# Fitting a nanobody to the loops of a Prunus citrate-binding protein-like target

How do you grip a surface that mixes greasy side chains with positive charges and exposed backbone? This site on a citrate-binding protein-like target from Prunus offers aromatic rings and a methionine, alongside arginines, histidines and polar loops. A binder has to cover the nonpolar patches without leaving buried polar groups short of partners.

Target: MINGPDSQIINSSYLLQGYNYSSGVWEFEAYGYVPYGTSSVCIMQVFGASAPHATTLMLRVYNGSLMYYTGPVLVPNIYDKWFKLNVIHDVDAAKLKVFIDGSLKLEADGRGGTSHAFKCGVYAQHNDSFYMESRWKHIQVLRK

Starting nanobody: EVQLVESGGGLVQAGGSLRLSCVASGIIIELHNIAWYRQPPGNERDWVATIYRTKTSYADSVKGRFTVSRDNAKNTLYLQMNSLEPEDTATYYCWDEFLDIWGQGTLVTVSS

Here is the predicted structure of the unmutated complex.
């Protein structure tokens, strides 16, 4: 189990990086918070994939909706509340599961790659994302 | 508005060289995963090369002949194509993996 510090990330195209892994079943667990006004940003990702992809998972906020890349929508309004996020990555099975507040919201295929990391923060997707913020607490990375 | 605009295509003799450009607007290209694809006449788009941060990757068919690079100050991705072969004839596209956005393409024709 690897714990991360509580964090507030403001107006930076930056993601905090956790422990690198290459095999097995891993879980990111944290409480996240996105204040109203943050849009067009990635707030959490699973980094690493086979070319041409760089990432296996991106969770993005567009106008309050939490999305898998550009769709589907996982949660229509994530603003102004703490939510519990659990992301399970089974590297060998090439499968991911995303839970919000204990409810399964997404099952996705892996994208290959030889090294992965969980990341969270704000990472601008468009240059018009003038104000960007996410908050994170109780960050844990677990090997199952 | 995010756009990717390719340029630099043209007619070139086999064995020649050509440099393609992909100019991005609406993003900071250094922060994105951008790839080159090509679509030969009558065929599907094939992956060519990718650069993300400092890591580059190439399709086997172009390794050693093509080099992808980035100029952060100009927000531009480049594809240097050397030792061109007729099989390299295609419309070349850049693609932003994070946004799933394509440029409109630039035609490269390699004659015998």
């Amino acid at each position: 189990m690897i714990n991360g510090p509580d964090s507030q990330i403001i107006n930076s195209s930056y993601l905090l990086q956790g422990y690198n892994y290459s095999s097995g079943v891993w879980e990111f667990e944290a409480y996240g918070y996105v204040p109203y006004g943050t849009s067009s940003v990635c707030i959490m990702q699973v980094f690493g994939a086979s070319a041409p992809h760089a990432t296996t998972l991106m969770l993005r906020v567009y106008n309050g909706s939490l999305m898998y890349y550009t769709g589907p929508v996982l949660v229509p309004n994530i603003y102004d509340k703490w939510f519990k996020l659990n992301v399970i990555h089974d590297v060998d099975a090439a499968k991911l599961k995303v839970f919000i507040d204990g409810s399964l919201k997404l099952e996705a295929d892996g994208r290959g790659g030889t090294s992965h990391a969980f990341k969270c923060g704000v990472y601008a997707q468009h240059n018009d994302s003038f104000y960007m913020e996410s908050r994170w607490k109780h960050i844990q990375v677990l090997r199952k | 508005e995010v756009q990717l605009v390719e340029s630099g295509g043209g007619l070139v003799q086999a064995g020649g060289s050509l440099r393609l450009s992909c100019v991005a607007s609406g993003i900071i290209i250094e922060l994105h995963n951008i790839a080159w694809y090509r679509q030969p006449p009558g065929n599907e788009r094939d992956w060519v090369a990718t650069i993300y941060r400092t890591k580059t990757s190439y399709a086997d068919s172009v390794k050693g002949r093509f080099t992808v690079s980035r100029d952060n100050a100009k927000n531009t991705l480049y594809l240097q194509m050397n030792s061109l072969e007729p099989e390299d004839t295609a419309t070349y596209y850049c693609w932003d993996e994070f946004l799933d956005i394509w440029g409109q393409g630039t035609l490269v024709t390699v004659s015998s």

Numbering runs sequentially along each chain, without an antibody scheme. All structures and outcomes here come from computation, and none from experiment. Each candidate is compared with the baseline, the best design so far, and mutations always refer to the binder.

## N33L

Is the N33L version a better binder? Prediction: no, a much poorer one.

In CDR1, N33 hydrogen-bonds to the backbone of target P52 and rests against A54. With leucine, the complex cannot be modelled reliably. Leucine is similar in size but lacks the amide, so the lost bond is a likely cause.

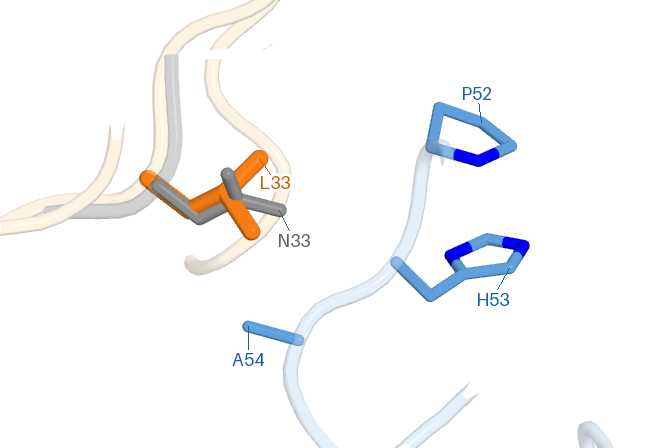
N33L beside target P52, H53 and A54, with the old side chain gray, the new one orange and the target's residues blue. In every panel, a dashed line is a polar contact in that particular model; the description keeps to bonds found in a majority of the models.

## S57T+L99F

Does S57T+L99F carry a binding penalty? Prediction: yes, a large one.

S57 in CDR2 only grazes target A51, while L99 in CDR3 leans on target H126. Both replacements add bulk, and no dependable binding arrangement emerges. Either could be responsible.

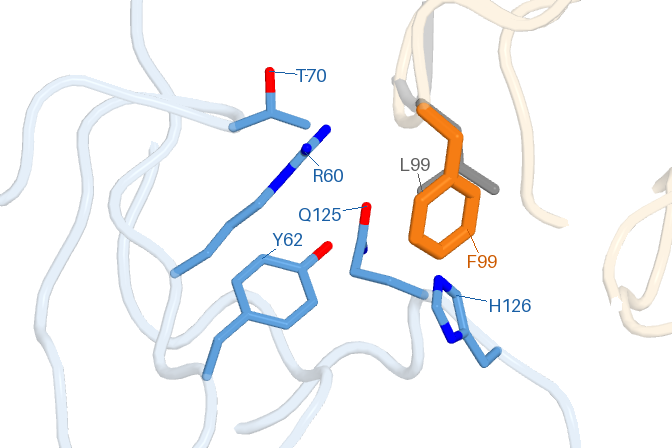
L99F, overlaid on the baseline pose, near target R60, Y62 and H126.

## L99D

Would ordering L99D get us a better binder? Prediction: yes, a better one.

Leucine offers target H126 only nonpolar contact. Aspartate hydrogen-bonds to it and forms a salt bridge with target R60, suggesting that a carboxylate suits this basic corner. L99D joins the baseline.

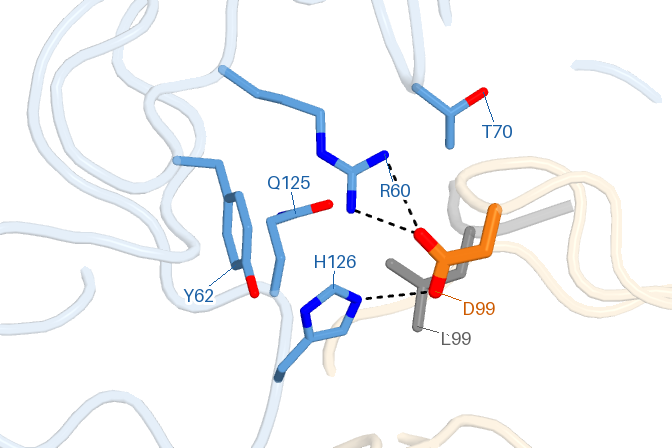
L99D near target R60, Y62 and H126.

## Y52F+F98Y

Does Y52F+F98Y outdo the baseline? Prediction: no, it binds less well.

At CDR2 position 52, phenylalanine keeps the contacts with target F47 and A54 but gives up the hydrogen bond to Y123. In CDR3, Y98 retains M58 and its backbone bond to R60 while losing A54 and T55. Both losses could contribute.

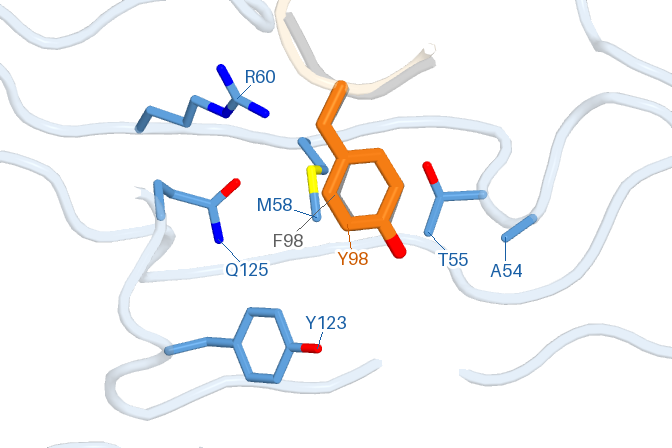
F98Y among target A54, T55, M58 and R60.

## G26L+D99E

Is there a binding cost to G26L+D99E? Prediction: yes, a penalty.

E99 preserves aspartate's links to target R60 and H126. In CDR1, L26 makes a backbone hydrogen bond with target N127, which glycine only brushed. Binder I28 also gains contact with target H126, and binder E97 bonds to T55. These contacts do not explain the decline.

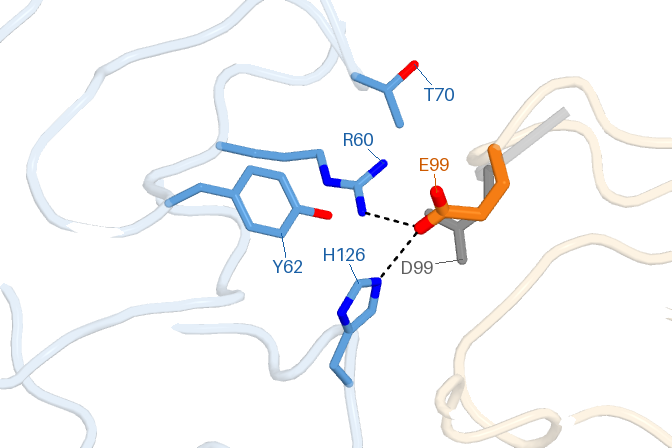
D99E near target R60 and H126.

## H32Y+E97D

Would H32Y+E97D be an upgrade to order? Prediction: yes, it binds better.

In CDR1, Y32 keeps histidine's contacts with target Q125 and adds hydrogen bonds to R60 and H126. The shorter D97 in CDR3 preserves glutamate's bonds to target H53 and the A54 backbone, plus the R111 salt bridge. Binder W95 also gains contact with H53. Tyrosine's reach may help, but the mutations are not tested separately. Both carry forward.

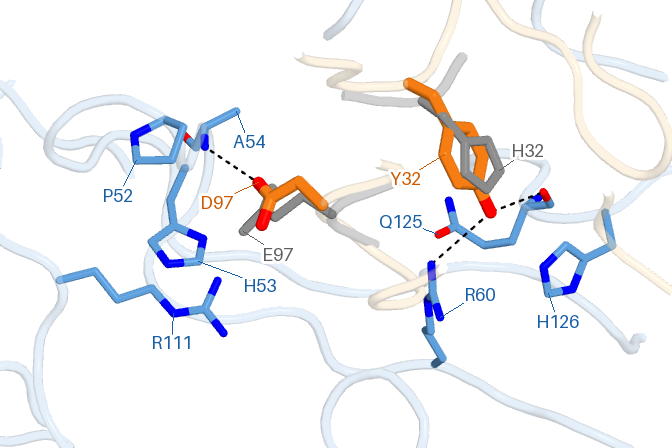
H32Y and E97D with target H53, R60, R111, Q125 and H126.

## S57R+F98W

Is S57R+F98W the stronger binder? Prediction: no, it is far weaker.

S57 has no lasting target contact, whereas F98 nestles against target A54, T55 and M58, its backbone bonded to R60. The candidate finds no convincing fit. Tryptophan may be too large here, though arginine could also be at fault.

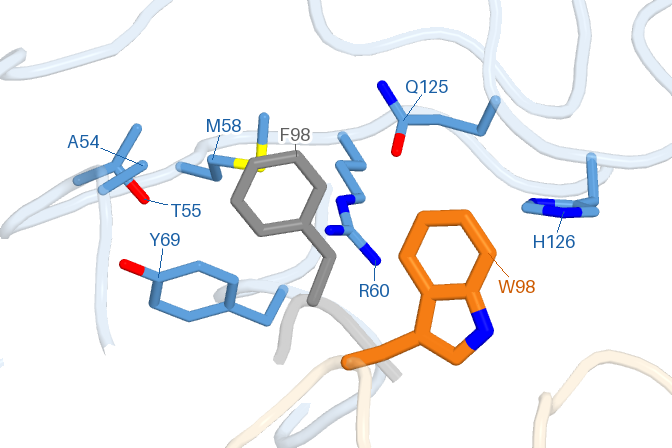
F98W among target A54, T55, M58 and R60.

## I28K+E30Y

Does binding suffer with I28K+E30Y? Prediction: no, it benefits.

I28 only skims target A124 and N127, while K28 hydrogen-bonds to N127, so a polar residue plausibly suits this edge. Neither residue at position 30 holds a steady contact. Elsewhere in CDR1, I27 meets target H126, and Y32 shifts its packing and backbone-directed bond from Q125 to A124. The pair shares the credit and enters the baseline.

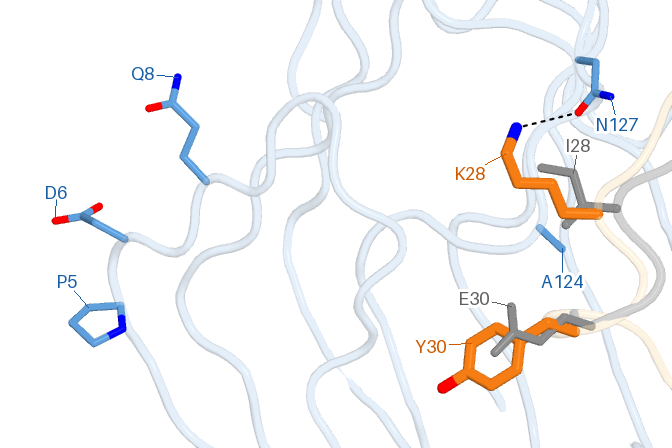
I28K and E30Y with target P5, D6, Q8, A124 and N127.

## Y52H+F98W

Would we get a better binder by ordering Y52H+F98W? Prediction: no, a far worse one.

Y52 covers target F47 and A54, and F98 now touches A124 as well as A54, T55 and M58. Shrinking one ring while enlarging the other leaves the pose uncertain, perhaps by spoiling the fit across these adjoining patches.

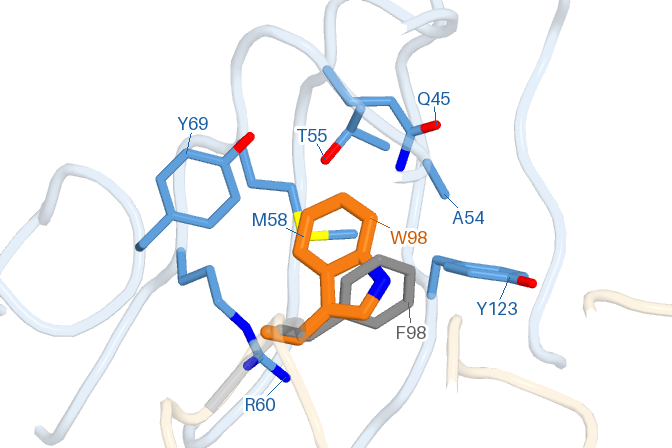
F98W, overlaid on the baseline pose, near target A54, T55 and M58.

## L31N+F98W

Does L31N+F98W improve on the baseline? Prediction: no, it falls far short.

The CDR1 residue L31 lies against target A124, which F98 also touches. This candidate makes the first polar and the second bulkier, and the model cannot place it with confidence. Tryptophan is again a suspect, but it has company.

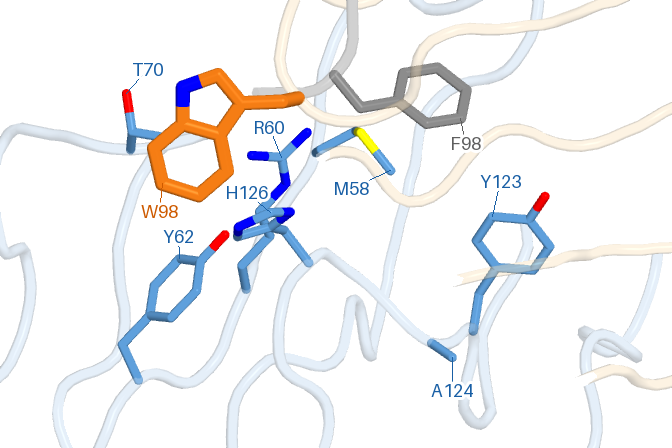
F98W near target M58, R60 and A124.

## Y52H+S57R

Any binding penalty from Y52H+S57R? Prediction: yes, a heavy one.

H52 still touches target F47 and A54. Unlike serine, R57 settles against A51 and hydrogen-bonds to the H53 backbone. The contacts leave the drop unexplained, although histidine's smaller, more polar ring may cover the patch less well.

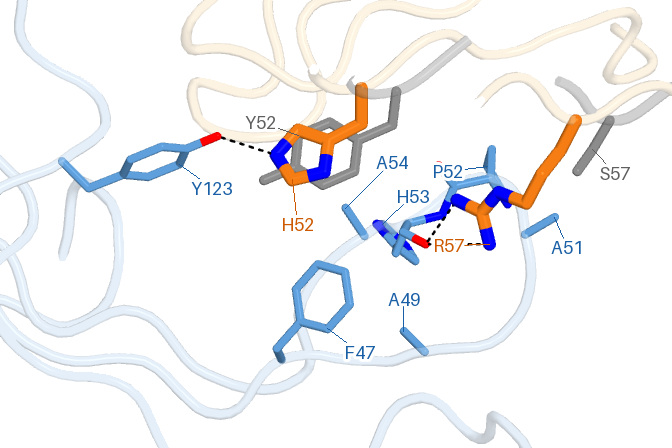
Y52H and S57R with target F47, A51, H53 and A54.

## S57R+F98W on the updated baseline

Is S57R+F98W worth ordering with K28 and Y30 in place? Prediction: no, it binds far worse.

Again, no reliable complex emerges. The altered CDR1 apparently cannot offset a large cation at the previously unengaged position 57 combined with a bigger ring where F98 meets target A54, T55, M58 and A124.

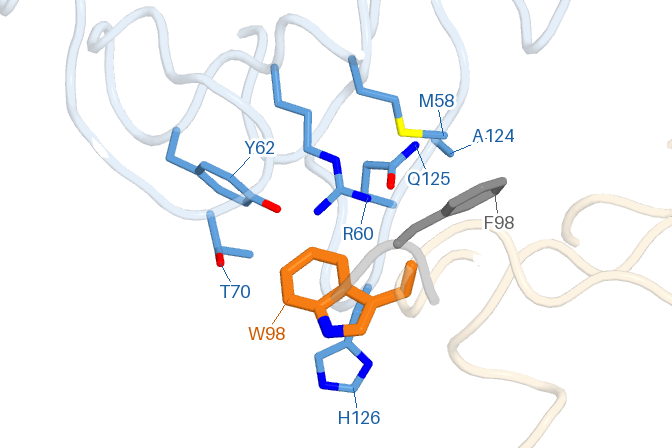
F98W near target M58, R60, A124 and H126.

## R53S+D99N

Is R53S+D99N a better binder than the baseline? Prediction: no, a much poorer one.

Serine removes a possible repulsion between R53 in CDR2 and target K119. Asparagine removes the charge from D99, which pairs with target R60 and bonds to H126. The binding geometry becomes uncertain. Losing the carboxylate is a plausible reason, though R53S may also matter.

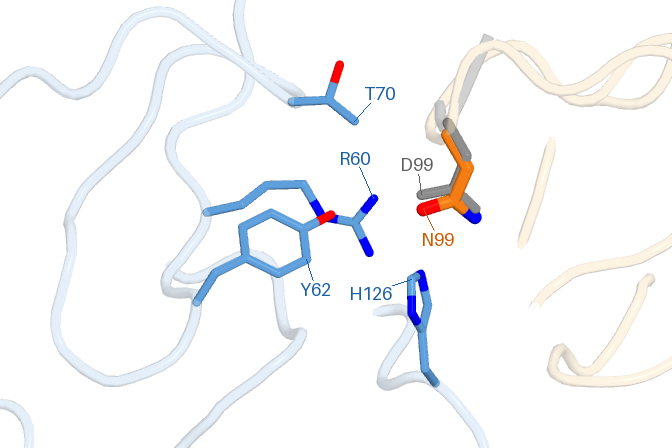
D99N, overlaid on the baseline pose, near target R60 and H126.

## L31F+F98D

Does L31F+F98D cost binding? Prediction: yes, a great deal.

Phenylalanine enlarges the residue beside target A124, while aspartate replaces the ring covering A54, T55, M58 and A124. No trustworthy pose results. Despite nearby R60, this largely nonpolar patch is probably a poor home for a charge.

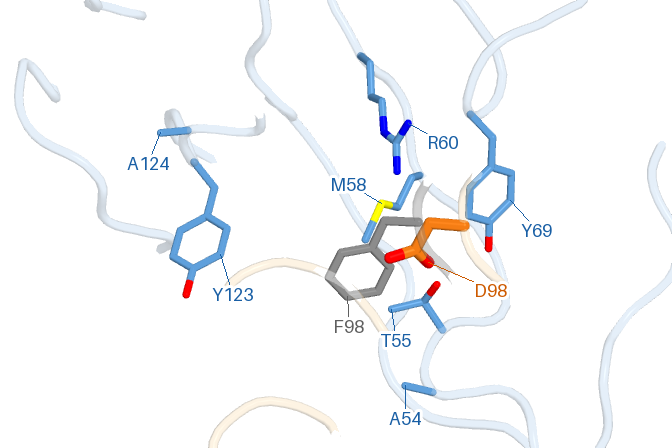
F98D among target A54, T55, M58 and R60.

## G26R+L31Q

Would ordering G26R+L31Q buy stronger binding? Prediction: no, much weaker binding.

R26 trades glycine's backbone bond with target N127 for contacts with H126. Q31 leaves A124 and hydrogen-bonds to S13 and Y123. Binder Y32 gains a bond to the H126 backbone but loses R60 and A124. The new bonds apparently do not repay this CDR1 rearrangement.

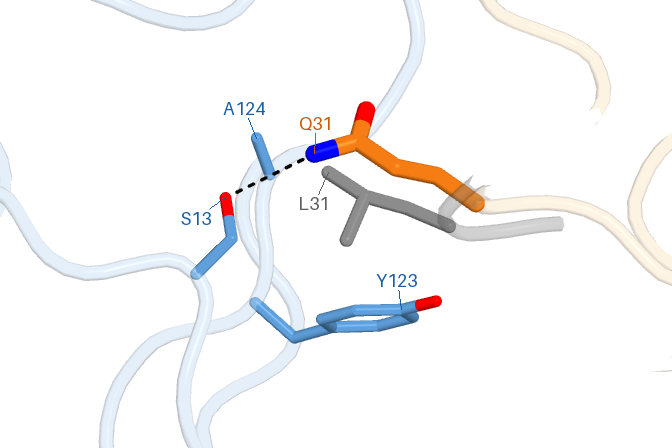
L31Q near target S13, Y123 and A124.

## Y32F+I34L

Is Y32F+I34L the better binder? Prediction: yes, it is.

Position 32 gives up hydrogen bonds to target R60 and the A124 backbone, but its ring now lies along A124, Q125 and H126. Neither isoleucine nor leucine at CDR1 position 34 steadily touches the target, and binder T50 gains contact with P52. Broader packing may outweigh the lost bonds, though I34L could contribute indirectly. Both mutations are kept.

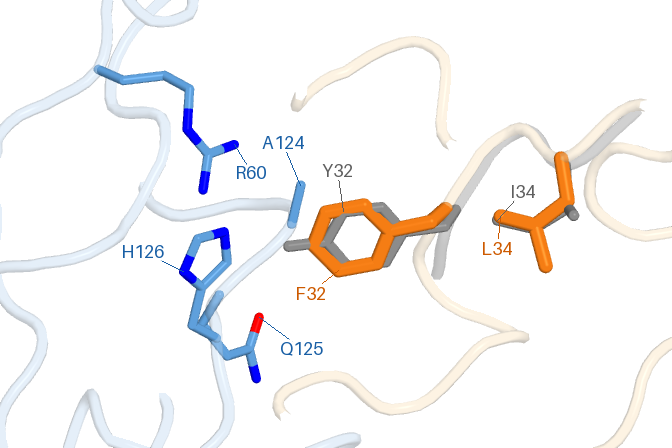
Y32F and I34L with target R60, A124, Q125 and H126.

## S57V

Is there a binding penalty for S57V? Prediction: yes, a severe one.

S57 makes only glancing contact with target A51, yet valine alone leaves the complex poorly defined. Contacts cannot account for this. Every replacement tried here is larger than serine, so space or CDR2 shape may matter.

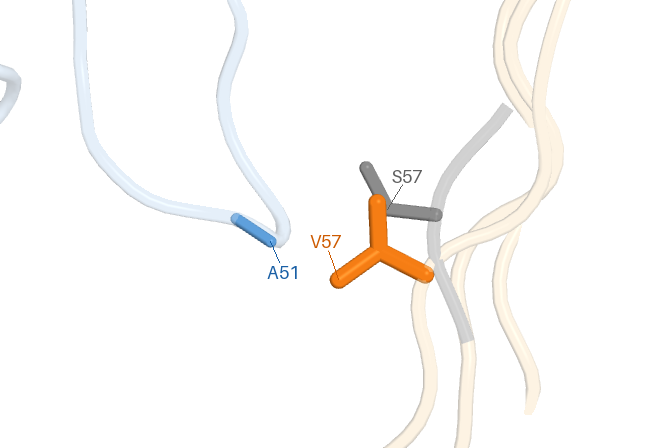
S57V beside target A51.

## G26N+I27Y

Would G26N+I27Y be a better binder to order? Prediction: no, a far worse one.

Y27 keeps isoleucine's contact with target H126, but N26 loses the backbone bond to N127 and only grazes H126. Binder K28, L31 and F32 lose contacts with target N127, Q125 and A124, respectively. Binder F98 and D99 regain links to R60, which apparently cannot compensate for the loosened CDR1.

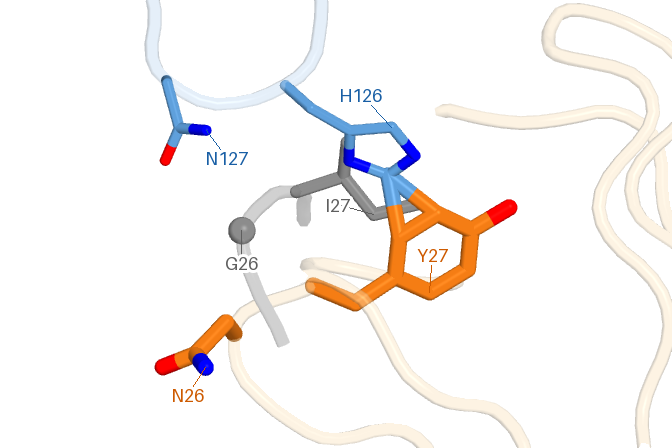
G26N and I27Y beside target H126 and N127.

## What this target wants

The best design overall comes from the Y32F+I34L candidate and differs from the start by I28K+E30Y+H32F+I34L+E97D+L99D. It is predicted to bind far better than the starting nanobody, with a confidently modelled interface.

Final nanobody: EVQLVESGGGLVQAGGSLRLSCVASGIKIYLFNLAWYRQPPGNERDWVATIYRTKTSYADSVKGRFTVSRDNAKNTLYLQMNSLEPEDTATYYCWDDFDDIWGQGTLVTVSS

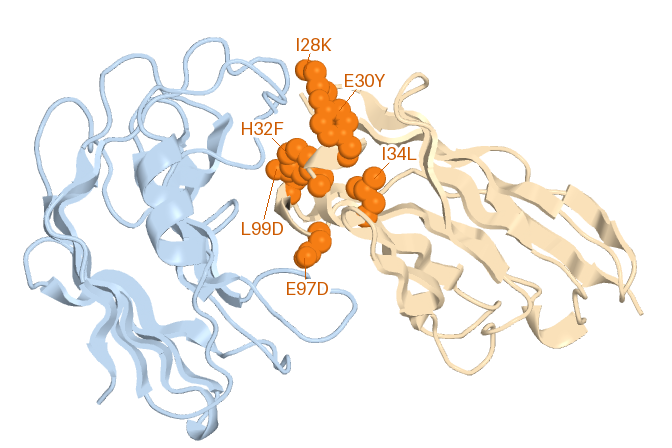
The whole final complex, with the target pale blue, the binder pale orange and side chains that differ from the start as orange spheres.

The predictions favor a core of well-fitted aromatic rings. Binder F98 covers target A54, T55, M58 and A124, Y52 covers F47 and A54, and F32 follows the loop from A124 to H126. Binder W47, T50 and W95 surround target P52, whose backbone is met by the amide of binder N33.

Beside that core, they favor short acids: D97 for target H53 and R111, and D99 for H126. The salt bridge from D99 to R60 comes and goes, and is absent from the final model. Along CDR1, they favor glycine at 26 and lysine at 28 to engage target N127, with aliphatic I27 and L31 against H126 and Q125.

The clearest things to avoid are N33L and S57V, each predicted to be very damaging alone. Replacing G26, L31, Y52 or F98 also fares badly, though only in pairs, so individual blame is uncertain. Extra hydrogen bonds are no guarantee of progress: the predictions favor keeping the whole loop seated over adding any one contact.